Q: The target is a FeoA domain-containing protein from Lachnospiraceae: MTLTEGKIGCVYQVERLQVKETVTRRLEALGVNEQTKITILNNKRNGSTIIRVRGTRLALGRLITDGIFIKEVQG
The starting binder is a nanobody: QVQLQESGGGLVQAGGSLRLSCAASGSISSNYDMTWYRQAPGKQREWVATMFSDGVTYYASSVEGRFTLSRDNAKNTVYLQMNSLKPEDTAVYYCNLKDGDDIYWGQGTQVTVSS

This is the structural model for those sequences.
Amino acid sequence: MTLTEGKIGCVYQVERLQVKETVTRRLEALGVNEQTKITILNNKRNGSTIIRVRGTRLALGRLITDGIFIKEVQG
Amino acid sequence: QVQLQESGGGLVQAGGSLRLSCAASGSISSNYDMTWYRQAPGKQREWVATMFSDGVTYYASSVEGRFTLSRDNAKNTVYLQMNSLKPEDTAVYYCNLKDGDDIYWGQGTQVTVSS
């Protein structure tokens, strides 16, 4: 599933990134890479998703969230 | 220069099946990913499924268990087998190829599922 499909309040683990290389580097610098756990905090009307990663809140547009592939975290 | 050609769309009854093809021509690397999107009239484009260059696949929750990706590397073609089709699957289906930062789009193929 992609991050766009994620539900508010759920924790996911990133499996793959499929965005432009420059965006990949910026996400990695912010702590978003393969195996990172993320929490979805909110969705905005403009289609942005608010996530928490390592205590930091990030707002990501749909173009980016459609390129972040995740799985549900058990427990 | 890469060109993508979708085919296999058409009219089908609910519960039926179609197989879409996306054939890439031109010079592409061995490390491309392919994604199917769809867009119904009046709606935003929706991600459907992705096959990464190593063969790992992901599916949207709305199609998982019904749609299956496969690839013929000799023909640079990716297939989307669509089973148990529903009227809500009606859309124009687009293939997208990402080869590094190079992004290519097909022109789309219409799928119409009647009840």
């Amino acid at each position: 599933m992609t991050l766009t499909e994620g539900k508010i309040g759920c924790v996911y683990q990133v499996e793959r990134l499929q965005v432009k290389e420059t965006v990949t580097r910026r996400l990695e610098a912010l702590g978003v890479n393969e195996q990172t756990k993320i929490t979805i905090l909110n969705n905005k009307r403009n289609g942005s998703t608010i996530i928490r990663v390592r205590g930091t809140r990030l707002a990501l547009g749909r173009l980016i969230t459609d390129g972040i592939f995740i799985k549900e975290v058990q427990g | 220069q890469v060109q993508l050609q979708e085919s296999g769309g058409g009219l089908v009854q609910a519960g039926g099946s179609l197989r879409l093809s996306c054939a890439a021509s031109g010079s592409i690397s061995s490390n491309y990913d392919m994604t199917w999107y769809r867009q119904a009239p009046g709606k935003q484009r929706e991600w459907v499924a992705t096959m990464f260059s190593d063969g790992v696949t992901y599916y949207a929750s709305s199609v998982e268990g019904r749609f299956t990706l496969s690839r013929d590397n000799a023909k640079n073609t990716v297939y989307l087998q669509m089973n148990s089709l529903k009227p809500e699957d009606t859309a124009v289906y687009y293939c997208n190829l990402k080869d590094g930062d190079d992004i290519y789009w097909g022109q789309g193929t219409q799928v119409t599922v009647s009840s």
Where do they meet?

A: The site includes the target's strand and loop from Glu15 to Lys20, neighboring Phe69, the N-terminus, and helical patches around Glu21 and Arg62. Numbering is sequential along each chain, not an antibody scheme. All structures and binding effects here are computed, not measured.

Q: The starting design is our reference. Its CDR2 residue Phe52 rests against the target's Arg16, Gln18 and Phe69. Would Phe52Trp improve predicted binding?

A: No, it is a large setback. No reliable pose emerges, perhaps because the bigger ring lacks room in this arrangement.

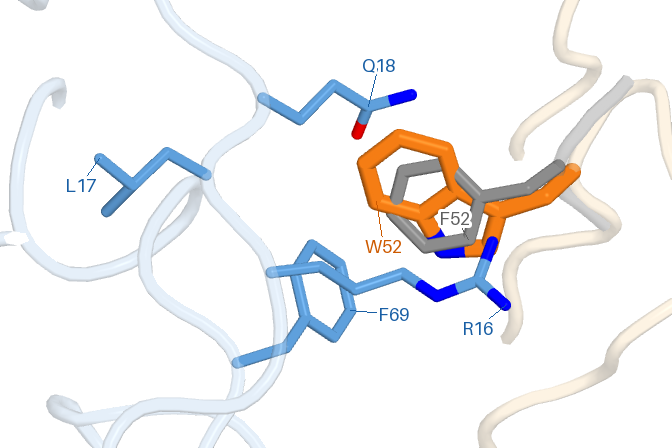
Phe52Trp near target Arg16, Gln18 and Phe69, with the old side chain gray, the new one orange and target residues blue. Each close-up shows one of several predicted models, with close polar atoms joined by dashes; some don't hold up in repeat predictions, and the text doesn't count them.

Q: Consider Asp54Arg, where the binder's aspartate forms a salt bridge with target Arg16. Does it raise, lower or preserve predicted binding?

A: It lowers it sharply, leaving the pose uncertain. Attraction probably becomes repulsion between arginines.

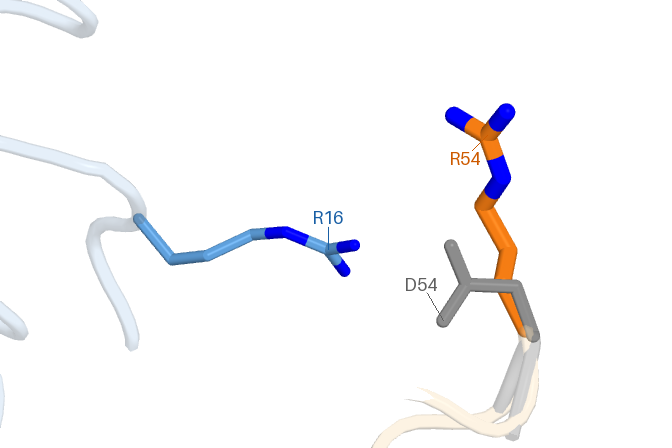
Asp54Arg overlaid on the reference pose, near target Arg16.

Q: Ile103, in the binder's CDR3, has no consistent target contact. What is Ile103Tyr likely to do?

A: Likely enhance binding. The tyrosine lies against target Lys20 and hydrogen-bonds to its backbone, apparently putting an idle position to work. This becomes the reference.

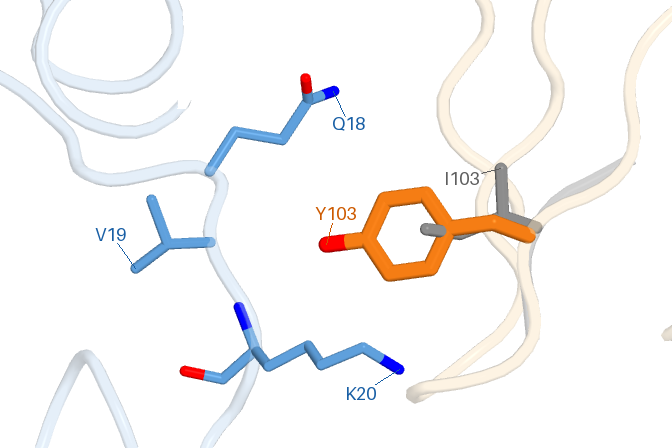
Ile103Tyr near target Gln18, Val19 and Lys20.

Q: Would Asp33Glu/Thr50Arg/Tyr58Arg/Tyr103Phe improve on that? On the target, Asp33 hydrogen-bonds to Gln18, Thr50 touches Phe69, Tyr58 meets Glu15, Arg16 and Phe69, and Tyr103 holds Lys20.

A: No, a large setback is predicted, with no dependable pose. Added positive charge near Arg16 may contribute, but the edits cannot be separated.

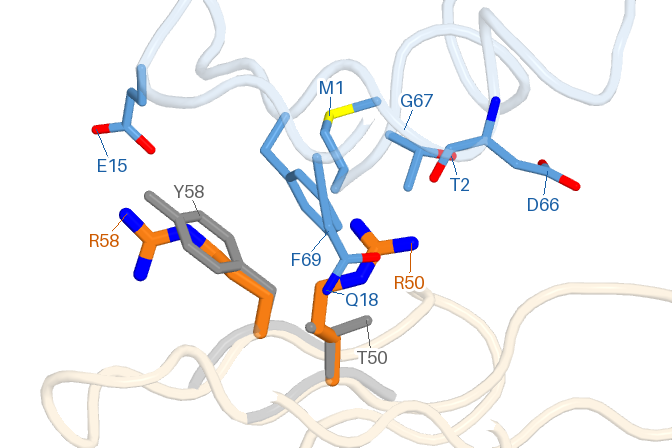
Tyr58Arg and Thr50Arg overlaid on the reference pose, near target Glu15 and Phe69.

Q: Consider Phe52Trp with Tyr103 present. Phe52 still touches target Arg16, Gln18 and Phe69. How does predicted binding respond?

A: It falls, again without a trustworthy pose. The CDR3 edit apparently makes no room for tryptophan.

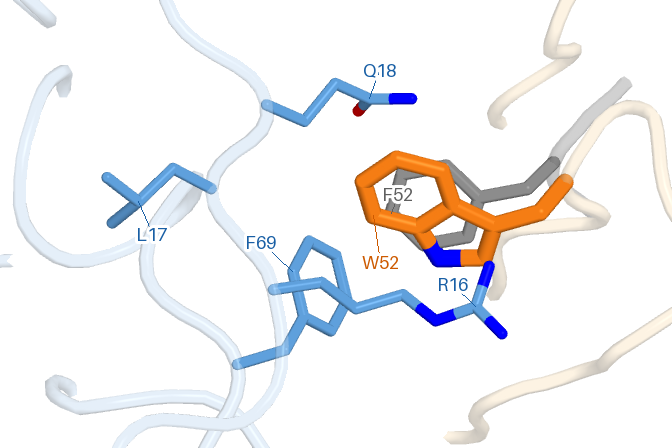
Phe52Trp near target Arg16, Gln18 and Phe69.

Q: The binder's Leu97 makes no lasting target contact. What is Leu97Gly likely to do?

A: Likely nothing, so the reference stays. Glycine makes no contact either, suggesting this side chain matters little here, although Asp33 loses its hydrogen bond to target Gln18.

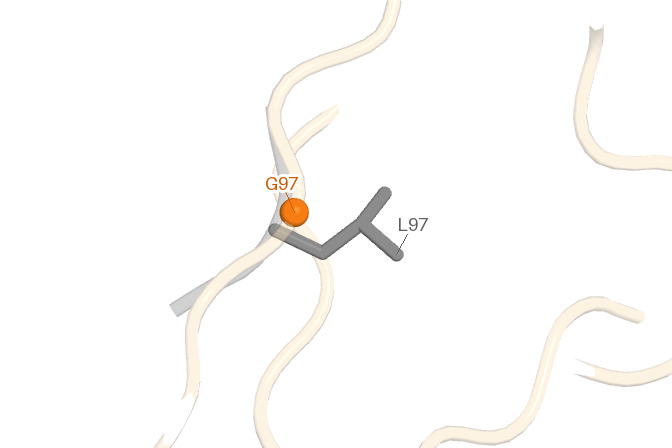
Leu97Gly, with no target residue close enough to draw.

Q: Would Asp33Gln/Phe52Tyr/Tyr58Thr/Tyr103Asp be an improvement? The old residues together cover target Glu15, Arg16, Gln18, Lys20 and Phe69.

A: No, the prediction is much worse and the pose unresolved. Losing the rings at 58 and 103 could matter, though neither loss is isolated.

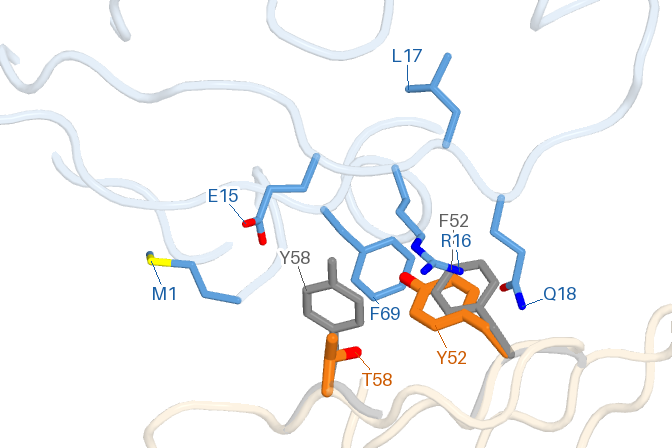
Phe52Tyr and Tyr58Thr overlaid on the reference pose, near target Glu15, Arg16 and Phe69.

Q: Consider Thr50Tyr/Tyr58His/Leu97Ile/Asp101Tyr. Thr50 touches target Phe69, Tyr58 hydrogen-bonds to Glu15, and Leu97 is idle. Asp101 meets Lys20 and bonds to Glu21's backbone, close to its negative side chain. Does predicted binding rise, fall or hold?

A: It rises, and this becomes the reference. The pose shifts. Tyr50 keeps the contact with target Phe69 and hydrogen-bonds to Met1's backbone. Tyr101 lies along Glu21, Thr24, Arg25 and Glu28, hydrogen-bonding to Glu28. His58 only grazes Glu15, and Ile97 only Gln18. The binder's Asp33 gains a salt bridge with Arg16 and now bonds to Gln18 through backbone, while Phe52 leaves Gln18 and Val56 leaves Arg16. Broader packing and less charge repulsion plausibly help, but no single edit can take the credit.

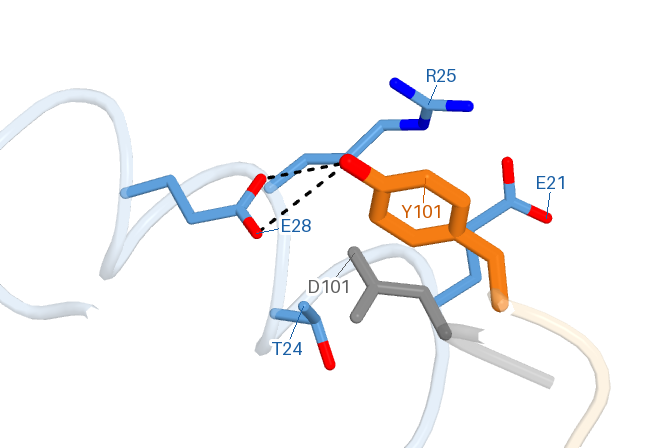
Asp101Tyr near target Glu21, Thr24, Arg25 and Glu28, with the old binder overlaid on the new pose.

Q: Phe52 now touches target Glu15, Arg16 and Phe69. What is Phe52Trp likely to do here?

A: Likely enhance binding, and the reference takes it on. Trp52 sits against Arg16 and Phe69, and a broad ring suits both arginine and aromatic partners. The contacts alone don't explain the reversal, but the shifted pose may offer space that was missing before.

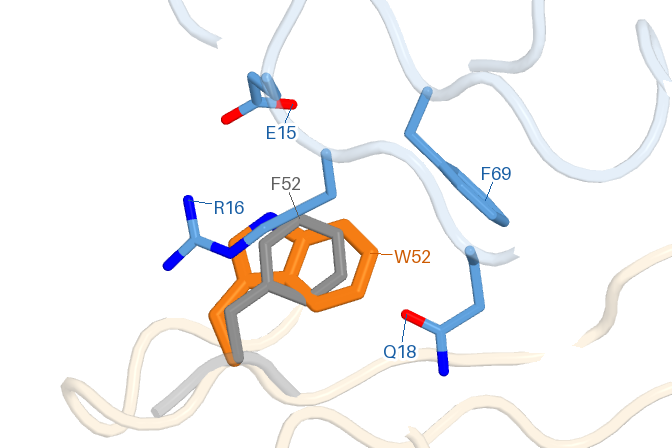
Phe52Trp near target Glu15, Arg16, Gln18 and Phe69.

Q: Would Tyr50Thr/Ser53Glu/Asn96Pro/Lys98Asp improve matters? Tyr50 holds target Met1 and Phe69, Ser53 brushes Arg16, and Asn96 brushes Gln18. Lys98 lies against Gln18 and hydrogen-bonds to Thr24 and the backbones of Leu17 and Val19.

A: No, a large setback is expected, with no credible pose. Aspartate cannot donate hydrogen bonds as lysine does, though the other edits may share the blame.

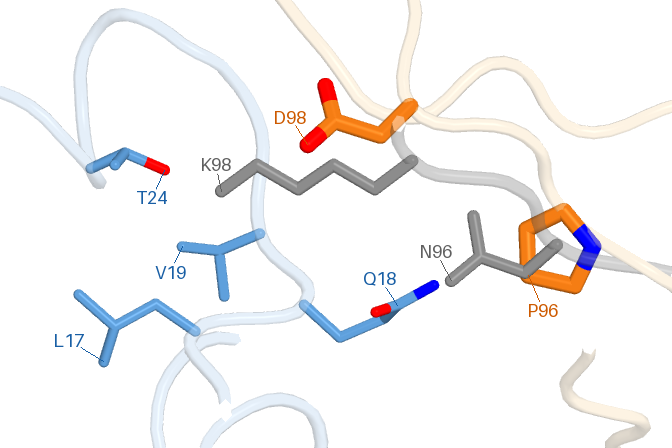
Lys98Asp and Asn96Pro overlaid on the reference pose, near target Leu17, Gln18, Val19 and Thr24.

Q: Consider Tyr101Arg, replacing the ring that spans target Glu21, Thr24, Arg25 and Glu28. What happens to predicted binding?

A: It drops. Arginine forms a salt bridge with Glu21, but gives up the other contacts and sits near positive Arg25. One charge pair apparently cannot replace that coverage.

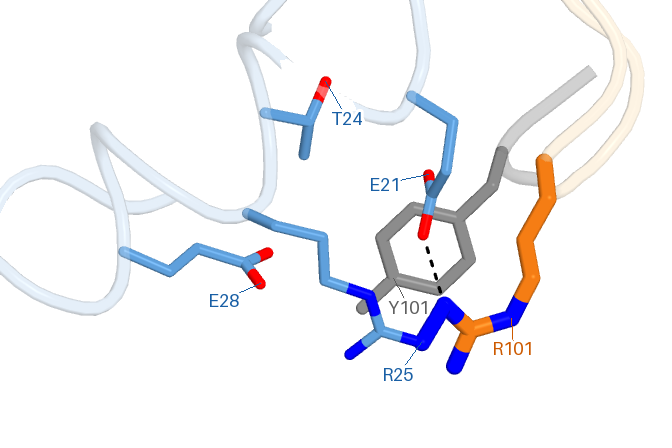
Tyr101Arg near target Glu21, Thr24, Arg25 and Glu28.

Q: What is Tyr101Met likely to do at that same helix?

A: Likely diminish binding. Methionine reaches only target Glu21, and Tyr50 loses its bond to Met1. The binder's Asn96 and Tyr103 gain hydrogen bonds to Gln18, seemingly too little compensation. Since methionine is neutral, charge is probably not the whole problem at 101.

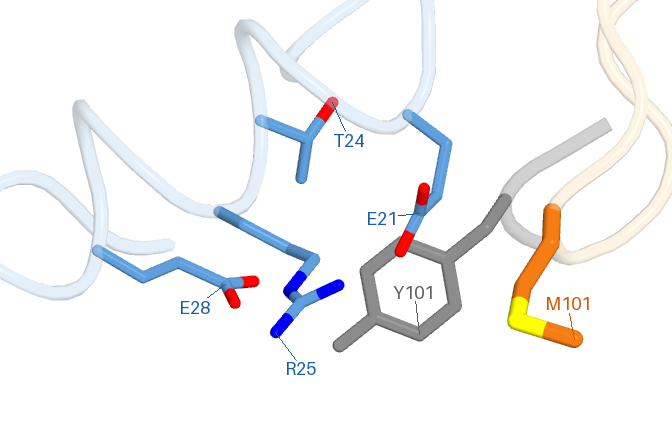
Tyr101Met near target Glu21, Thr24, Arg25 and Glu28.

Q: Asp33, in CDR1, has its salt bridge to target Arg16 and a backbone hydrogen bond with Gln18. Would Asp33Gly be an improvement?

A: No, it is a large predicted setback, and the pose becomes unreliable. This lone edit suggests the salt bridge is an anchor, though glycine may also loosen the loop.

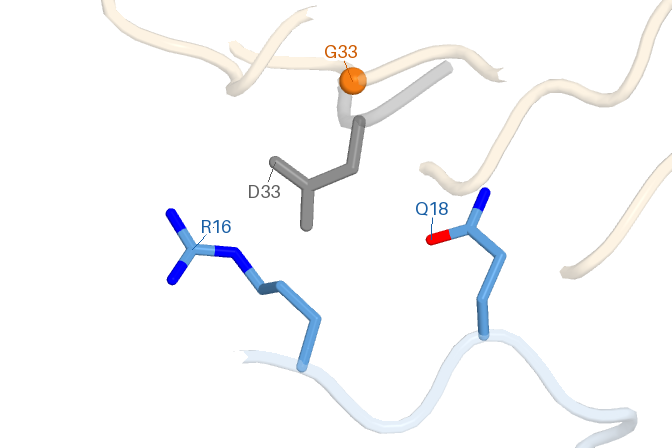
Asp33Gly overlaid on the reference pose, near target Arg16 and Gln18.

Q: Consider Asn96Thr, where the binder only skims target Gln18. Does it raise, lower or preserve predicted binding?

A: It roughly preserves it, and the reference is unchanged. Threonine is just as peripheral. Trp52 and Tyr103 gain contacts with Gln18 while Asp33 loses one, changes that may offset each other.

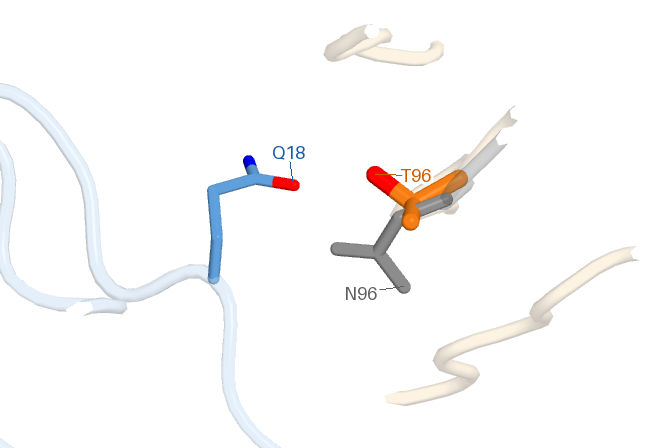
Asn96Thr near target Gln18.

Q: What is Met34Val/Trp52Phe/Tyr101Asp/Tyr103Gly likely to do? Met34 grazes target Gln18, Trp52 meets Arg16 and Phe69, Tyr101 covers the helix, and Tyr103 lines Gln18 through Lys20.

A: Likely diminish binding greatly, with no settled pose. The design undoes Trp52 and strips both CDR3 rings, so the damage is probably shared.

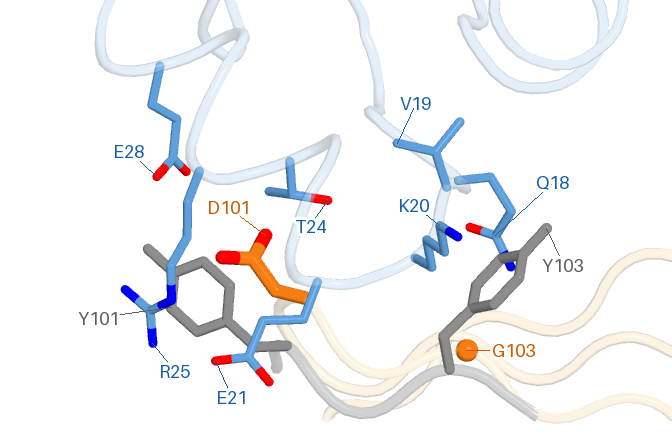
Tyr101Asp and Tyr103Gly overlaid on the reference pose, near target Gln18, Lys20, Glu21 and Glu28.

Q: Would Asp33Thr/Thr35His/Ile97Thr/Tyr101Arg improve on the reference? Asp33 pairs with target Arg16, Thr35 touches Phe69, Ile97 brushes Gln18, and Tyr101 bonds to Glu28.

A: No, it is predicted to be far worse, without a dependable pose. Arg101 is already unfavorable alone, and losing Asp33's charge probably adds to that.

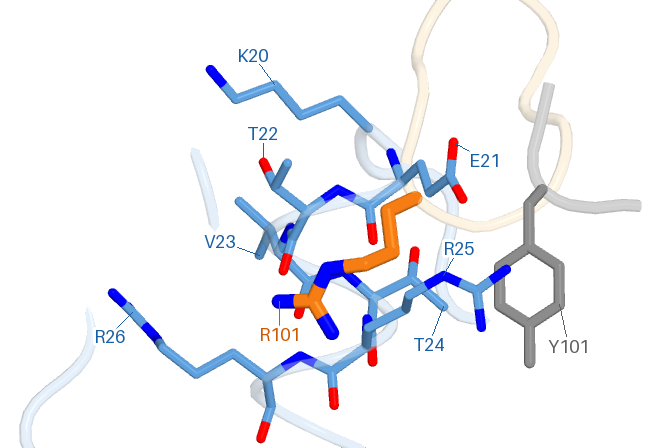
Tyr101Arg overlaid on the reference pose, near target Glu21, Thr24 and Arg25.

Q: Consider Tyr101Phe, removing the hydroxyl from the residue bonded to target Glu28. Which way does predicted binding go?

A: Down. Phenylalanine keeps Glu21 and Thr24 but loses Arg25 and Glu28. The hydroxyl appears to hold the ring along the helix, consistent with arginine and methionine also covering less of it.

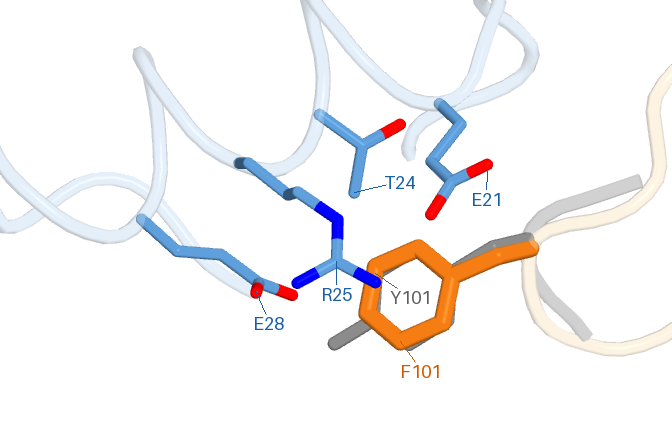
Tyr101Phe near target Glu21, Thr24, Arg25 and Glu28.

Q: What is Thr35Val/Tyr50Met/Ser53Tyr/Lys98Met likely to do? Thr35 and Tyr50 touch target Phe69, Ser53 skims Arg16, and Lys98 bonds to Leu17, Val19 and Thr24.

A: Likely diminish binding severely, leaving no reliable pose. Methionines lack the hydrogen-bonding tips of Lys98 and Tyr50, a plausible but unisolated cause.

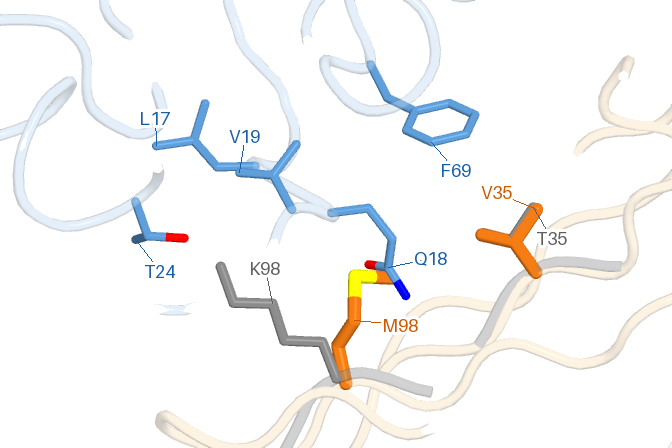
Lys98Met and Thr35Val overlaid on the reference pose, near target Leu17, Val19, Thr24 and Phe69.

Q: Would Met34Asn/Thr35Leu/Trp52Tyr/Lys98Tyr be an improvement? Met34 brushes target Gln18, Thr35 and Trp52 meet Phe69, and Lys98 engages Leu17 through Val19 and Thr24.

A: No, another large setback is predicted, with the pose undetermined. A rigid ring may fit poorly where lysine reaches in, but the other edits cloud that reading.

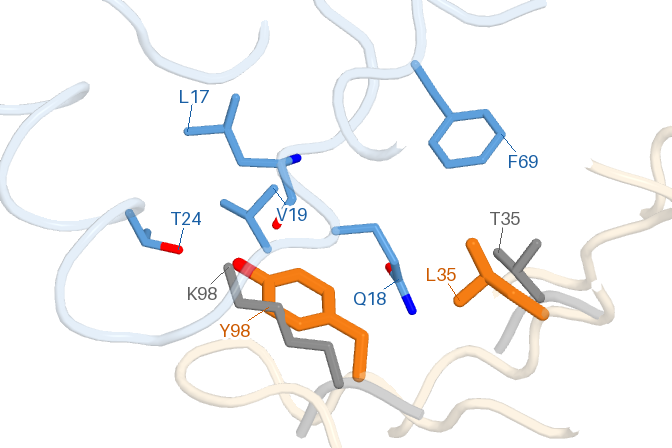
Lys98Tyr and Thr35Leu overlaid on the reference pose, near target Leu17, Val19, Thr24 and Phe69.

Q: Which design comes out best?

A: The one carrying Thr50Tyr/Phe52Trp/Tyr58His/Leu97Ile/Asp101Tyr/Ile103Tyr. It is predicted to bind far better than the start, with moderate confidence in its interface: QVQLQESGGGLVQAGGSLRLSCAASGSISSNYDMTWYRQAPGKQREWVAYMWSDGVTHYASSVEGRFTLSRDNAKNTVYLQMNSLKPEDTAVYYCNIKDGYDYYWGQGTQVTVSS

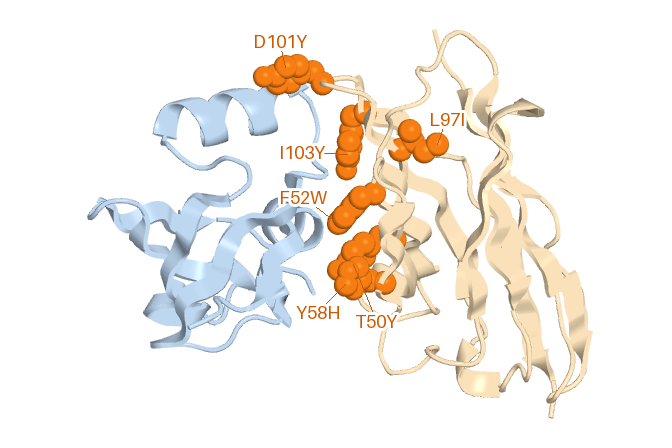
The final complex, target pale blue and binder pale orange, with side chains that differ from the start as orange spheres.

Q: What does this target want from a binder?

A: The predictions favor tyrosine at binder position 101, spanning the target's helix to Glu28, and at 103, along Gln18 to Lys20. They favor Asp33 opposite target Arg16, and aromatics around Phe69: framework Trp47, Tyr50 and, only in the shifted pose, Trp52. Lys98's hydrogen bonds to the target's Leu17, Val19 and Thr24 look worth keeping, though it is never changed alone. Positions 96 and 97 seem more forgiving. The predictions argue against arginine facing Arg16, glycine at 33, and trading Tyr101 for a side chain that covers less of the helix, even one offering a salt bridge.